The target is an ArsR family transcriptional regulator from Euryarchaeota, or possibly one domain of it.

Target sequence: MKKETIDLFFSTKTLQIFLKMDEEDYVANIRHKVGCMYSYTTAKMRAFEKLGLVTSERKGRVVWYKLTDRGRVLREKLKDLVEG

The site combines the target's N-terminal helices and loops with its C-terminal helix. The binder is a nanobody, numbered sequentially along its chain.

Starting sequence: EVQLVESGGGLVQTGGSLRLSCTASGSISSFFSMGWYRQVPGTQYELVAGILSDGTTIYEDSVKGRFTISRDNAKNTLYLQMNSLKPEDTGMYYCAGILRRTLRDSWGQGTQVTVSS

At the outset, binder S33, L47, L52, I58 and I98 surround target F10, while binder F32 rests against a hydrophobic patch that includes target L15, L81 and V82. All structures and binding effects here are computed, not measured. Each mutant is made from, and compared with, the best design so far, called the reference.

## Mutant 1: position 100

The variant with R to Y at position 100 shows far poorer predicted binding. In CDR3, R100 lies against target V82, but with tyrosine no reliable complex emerges. A rigid ring may fit badly where a flexible chain can adapt.

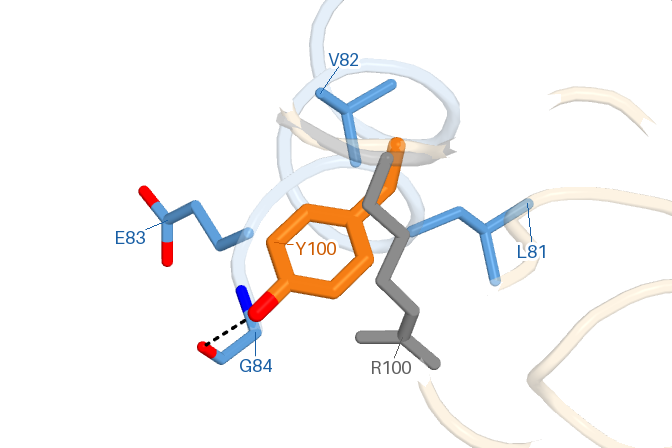
R to Y at position 100 near target L81, V82 and E83, with the old side chain gray, the new one orange and target residues blue. In every panel, a dashed line is a polar contact in that particular model; some don't hold up in repeat predictions, and the text doesn't count them.

## Mutant 2: position 33

The predicted outcome for S to I at position 33 is a gain. This CDR1 residue gives up its hydrogen bond to the target F9 backbone but still touches target F10, probably a better partner for a hydrophobic side chain. The interface also rearranges: binder F32 leaves F9 and L52 leaves F9 and F10, while framework Y37 meets F10 and hydrogen-bonds to target D7, and L47 reaches target K3. This becomes the reference.

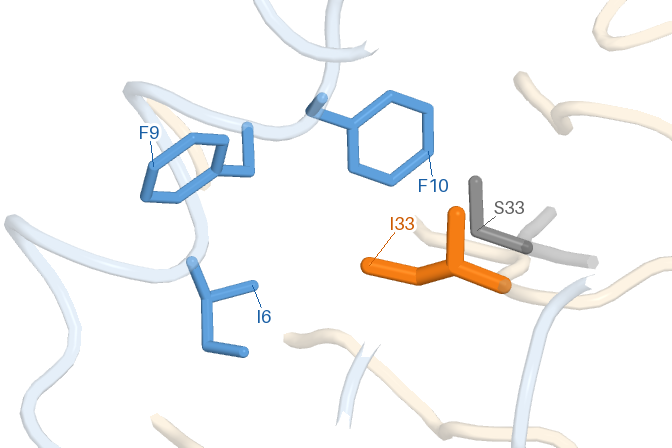
S to I at position 33, with target I6, F9 and F10.

## Mutant 3: position 105

The variant with D to E at position 105 will presumably bind on par with the reference. D105 in CDR3 only grazes target T12; the longer glutamate hydrogen-bonds to its backbone and touches target S11. Binder L47 loses target F10, perhaps offsetting this. The reference stands.

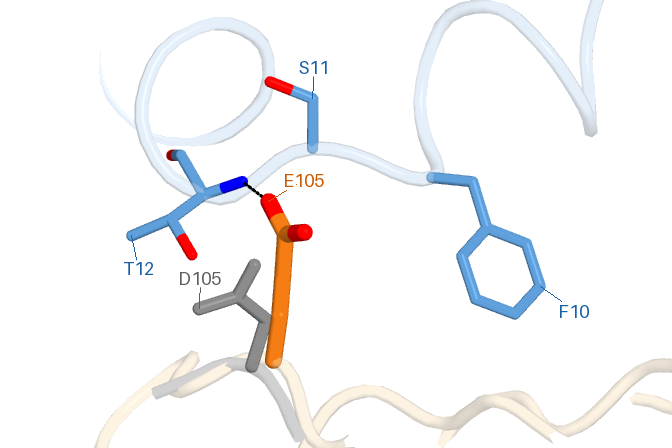
D to E at position 105, with target F10, S11 and T12.

## Mutant 4: position 58

Carrying I to L at position 58, the binder is expected to attach less firmly. Either CDR2 side chain touches target K3 and I6, but neighboring binder L47 now loses I6. The different branching may disturb local packing.

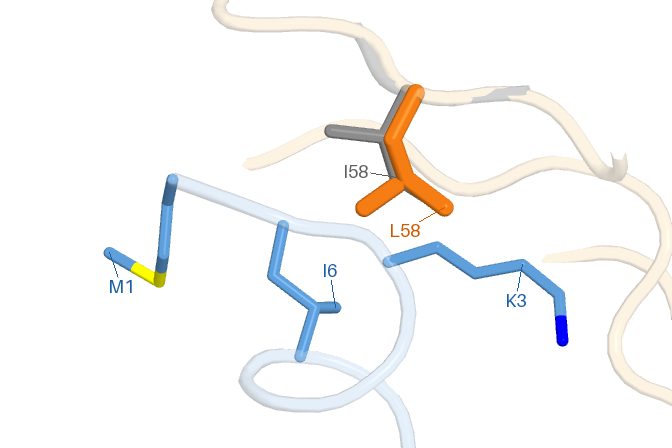
I to L at position 58, with target M1, K3 and I6.

## Mutant 5: positions 32, 35 and 100

Once F to Y at position 32, G to P at position 35 and R to F at position 100 are introduced, the binder is predicted to become much weaker. No dependable pose remains. A hydroxyl facing the target's L15 patch, a proline straining the binder's backbone or another ring beside target V82 could each be responsible.

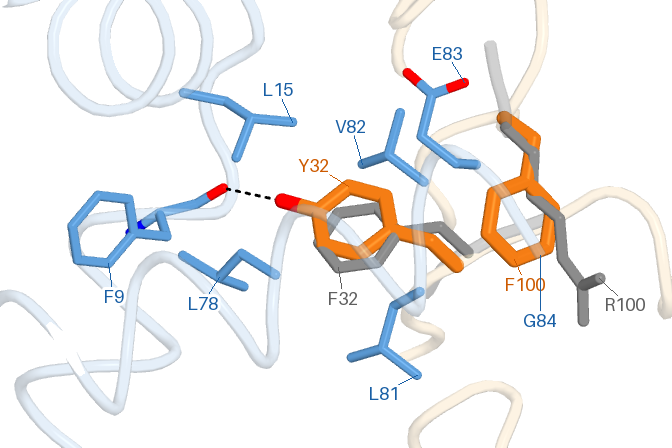
F to Y at position 32 and R to F at position 100, with target residues including L15, L81 and V82.

## Mutant 6: positions 32, 33 and 54

Combining F to I at position 32, I to V at position 33 and D to F at position 54 gives far poorer predicted binding. The old residues touch the target's L15 patch, F10 and L81, respectively. The mutant cannot be placed with confidence, and no change can be singled out.

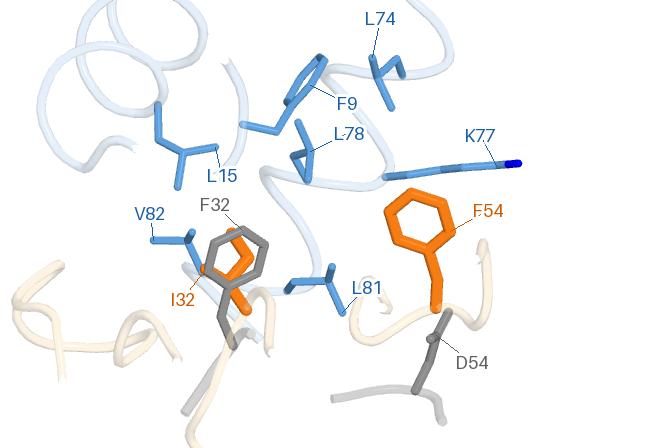
F to I at position 32 and D to F at position 54, with target residues including L15, K77 and L81.

## Mutant 7: position 35

For G to A at position 35, the computed outcome is a wash. The new CDR1 methyl meets target F10, which glycine only brushes, and binder W107 joins it. However, binder L47 loses F10 and R101 loses its backbone hydrogen bond to target V82, so the trades may cancel. Glycine stays.

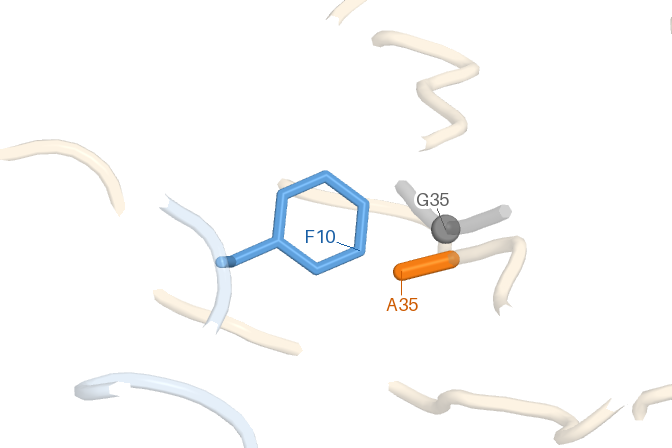
G to A at position 35, with target F10.

## Mutant 8: positions 33, 34 and 98

With I to V at position 33, M to D at position 34 and I to M at position 98, binding will presumably be far weaker. V33 keeps target F10, but M98 lacks isoleucine's contact with target L15, and the backbone bond to target V82 disappears. Position 34 hardly meets the target and usually points into a nanobody's core, so a charge there may destabilize the fold.

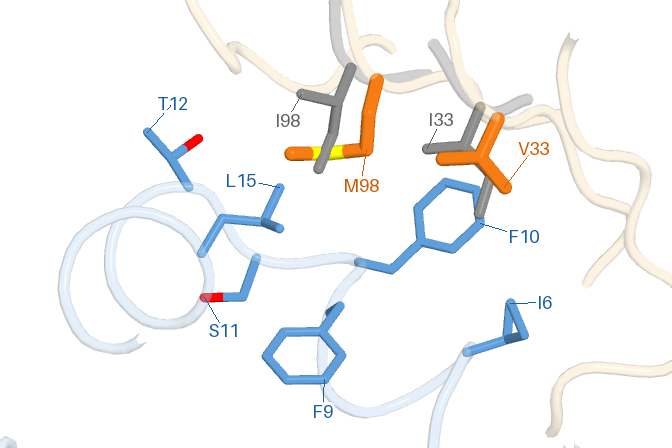
I to M at position 98 and I to V at position 33, with target residues including F10, S11 and L15.

## Mutant 9: position 101

Carrying R to Y at position 101, the binder is expected to attach about as firmly. Both CDR3 residues bond backbone to backbone with target V82, which needs no particular side chain. Tyrosine also touches target E83 and hydrogen-bonds to its backbone, without evident benefit. The reference stands.

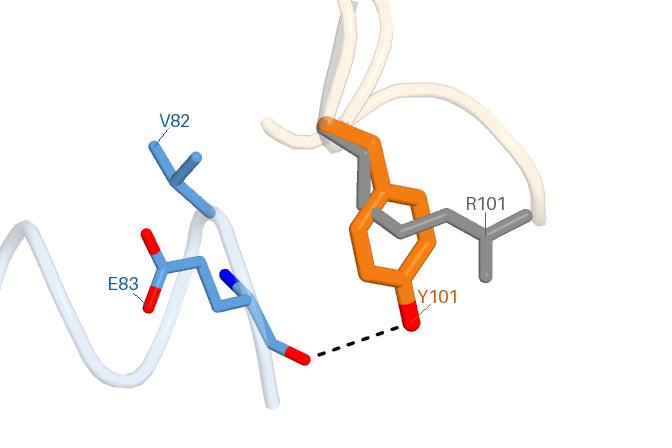
R to Y at position 101, with target V82 and E83.

## Mutant 10: positions 32, 58 and 100

With F to L at position 32, I to A at position 58 and R to L at position 100, the modelled binder is neither tighter nor weaker. L32 retains the hydrophobic patch except target L78, A58 still reaches target K3 and I6, and L100 only skims target V82. A new hydrogen bond from binder T56 to target K77 may offset the lost backbone bond to V82. Nothing is carried forward.

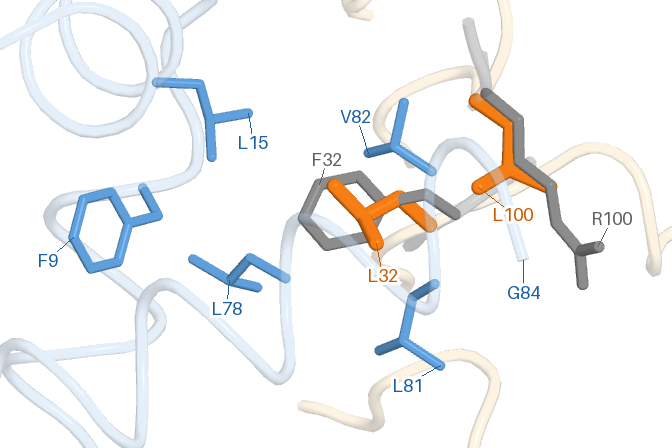
F to L at position 32 and R to L at position 100, with target residues including L15, L78 and V82.

## Mutant 11: positions 58, 100 and 101

The variant with I to T at position 58, R to A at position 100 and R to K at position 101 shows better predicted binding. T58 keeps target K3 and I6 and adds a hydrogen bond to the K3 backbone. A100 still touches target V82, and K101 preserves the backbone bond there. Threonine's hydroxyl is a plausible contributor, though not isolated. This becomes the reference.

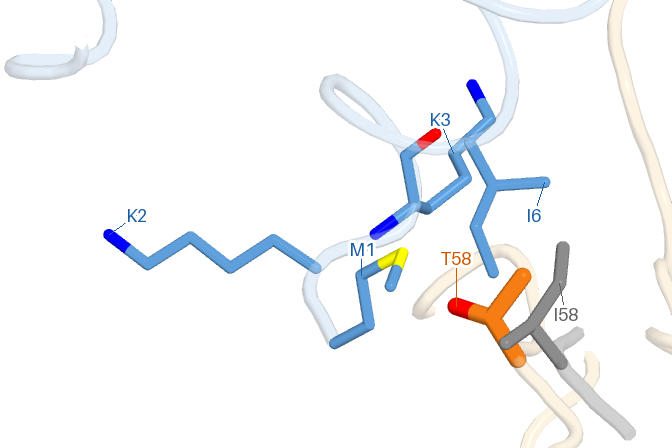
I to T at position 58, with target M1, K2, K3 and I6.

## Mutant 12: positions 52, 53 and 101

For L to F at position 52, S to D at position 53 and K to L at position 101, the predicted outcome is a large loss. No trustworthy pose is found. In CDR2, L52 touches target M1 and L81, and S53 skirts L81, so added bulk or charge may be unwelcome, though L101 could also matter.

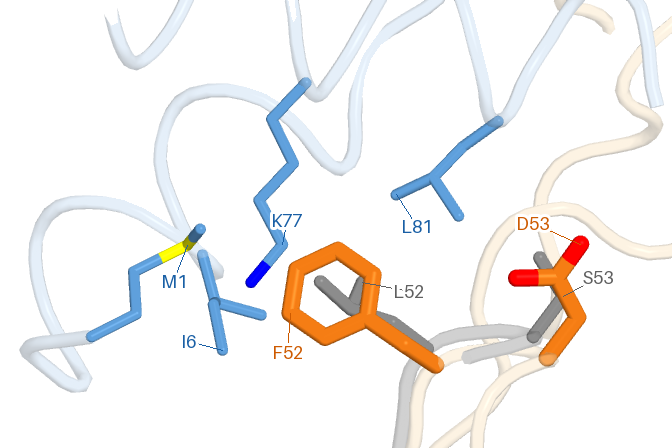
L to F at position 52 and S to D at position 53, laid onto the earlier design's pose, with target M1, I6, K77 and L81.

## Mutant 13: position 105

In this background, D to E at position 105 will presumably leave binding on par with the reference. Glutamate again turns a glancing contact with target T12 into a hydrogen bond to its backbone, apparently worth little. Aspartate stays.

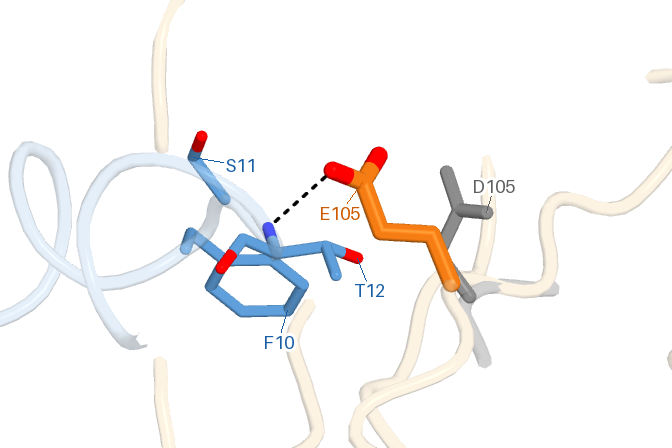
D to E at position 105, with target F10, S11 and T12.

## Mutant 14: positions 30, 33 and 101

Carrying S to R at position 30, I to S at position 33 and K to R at position 101, the binder is expected to attach less firmly. Position 30 makes no lasting contact either way, and R101 loses the bond to target V82. S33 regains the target F9 backbone, while binder Y37 loses target D7 and swaps packing against F10 for a bond to its backbone. This largely reverses mutant 2, implicating serine.

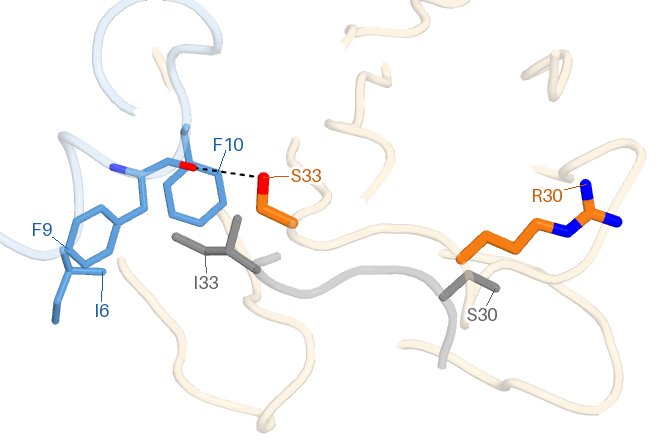
I to S at position 33 and S to R at position 30, with target I6, F9 and F10.

## Mutant 15: positions 57, 99 and 105

Once T to I at position 57, L to R at position 99 and D to T at position 105 are introduced, the binder is predicted to become tighter. Positions 57 and 99 have no persistent target contact before or after. T105 hydrogen-bonds to target T12, which aspartate only grazes. A short, neutral hydroxyl may suit this spot, though indirect effects of the other changes remain possible. This becomes the reference.

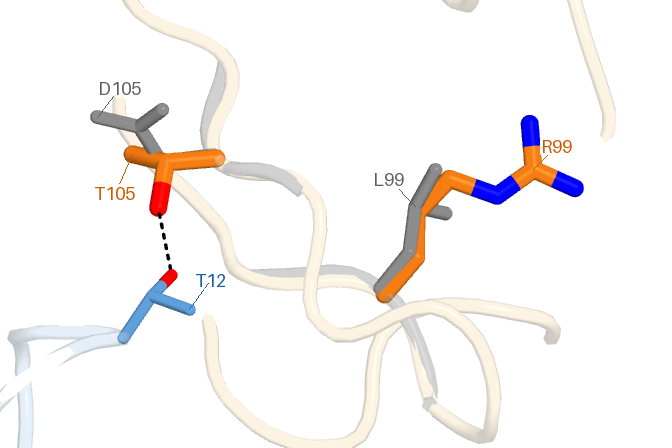
D to T at position 105 and L to R at position 99, with target T12.

## Mutant 16: positions 33, 58 and 100

The variant with I to S at position 33, T to V at position 58 and A to S at position 100 shows far poorer predicted binding. S33 again bonds to the target F9 backbone, and binder Y37 loses target D7 and F10. V58, lacking a hydroxyl, leaves target K3 and I6 for M1 and F10, and S100 only brushes target V82. These losses probably compound.

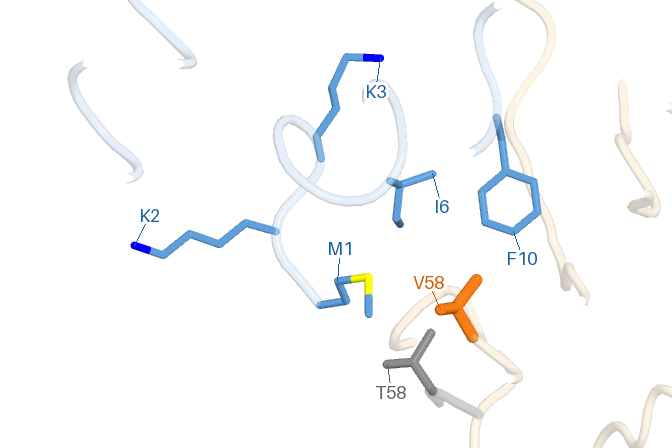
T to V at position 58, with target M1, K3, I6 and F10.

## Mutant 17: position 101

For K to R at position 101, the computed outcome is a wash. The backbone bond to target V82 persists, while packing against target E83 gives way to a hydrogen bond with its backbone, apparently an even exchange. Lysine stays.

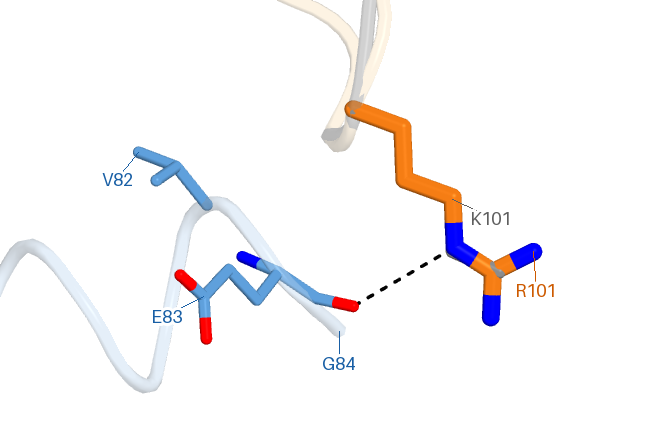
K to R at position 101, with target V82, E83 and G84.

## What the target wants

The best design is mutant 15, which carries the changes of mutants 2 and 11 and is predicted to bind far better than the start.

Final sequence: EVQLVESGGGLVQTGGSLRLSCTASGSISSFFIMGWYRQVPGTQYELVAGILSDGTITYEDSVKGRFTISRDNAKNTLYLQMNSLKPEDTGMYYCAGIRAKTLRTSWGQGTQVTVSS

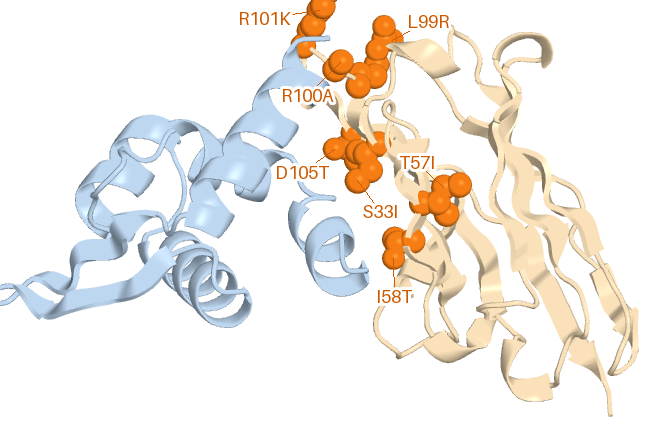
The whole final complex, with the target pale blue, the binder pale orange and side chains that differ from the start as orange spheres.

The predictions favor a hydrophobic enclosure for target F10, built from binder I33, Y37, L47, A96 and I98, with isoleucine at 33 the best-supported choice. Target L15, L81 and V82 suit nonpolar partners such as binder F32, L52 and A100.

Around this core, they favor polar partners: binder Y37 for target D7, D54 and T56 for target K77, and threonines at 58 and 105 for target K3 and T12, though neither threonine is tested alone. Binder position 101 holds target V82 through its backbone and accepts lysine, arginine or tyrosine.

The predictions argue against serine at binder position 33, leucine at 58 and an aromatic ring at 100. Proline at 35, aspartate at 34 or 53, and phenylalanine at 52 or 54 are also suspect, but only as parts of poorly performing combinations.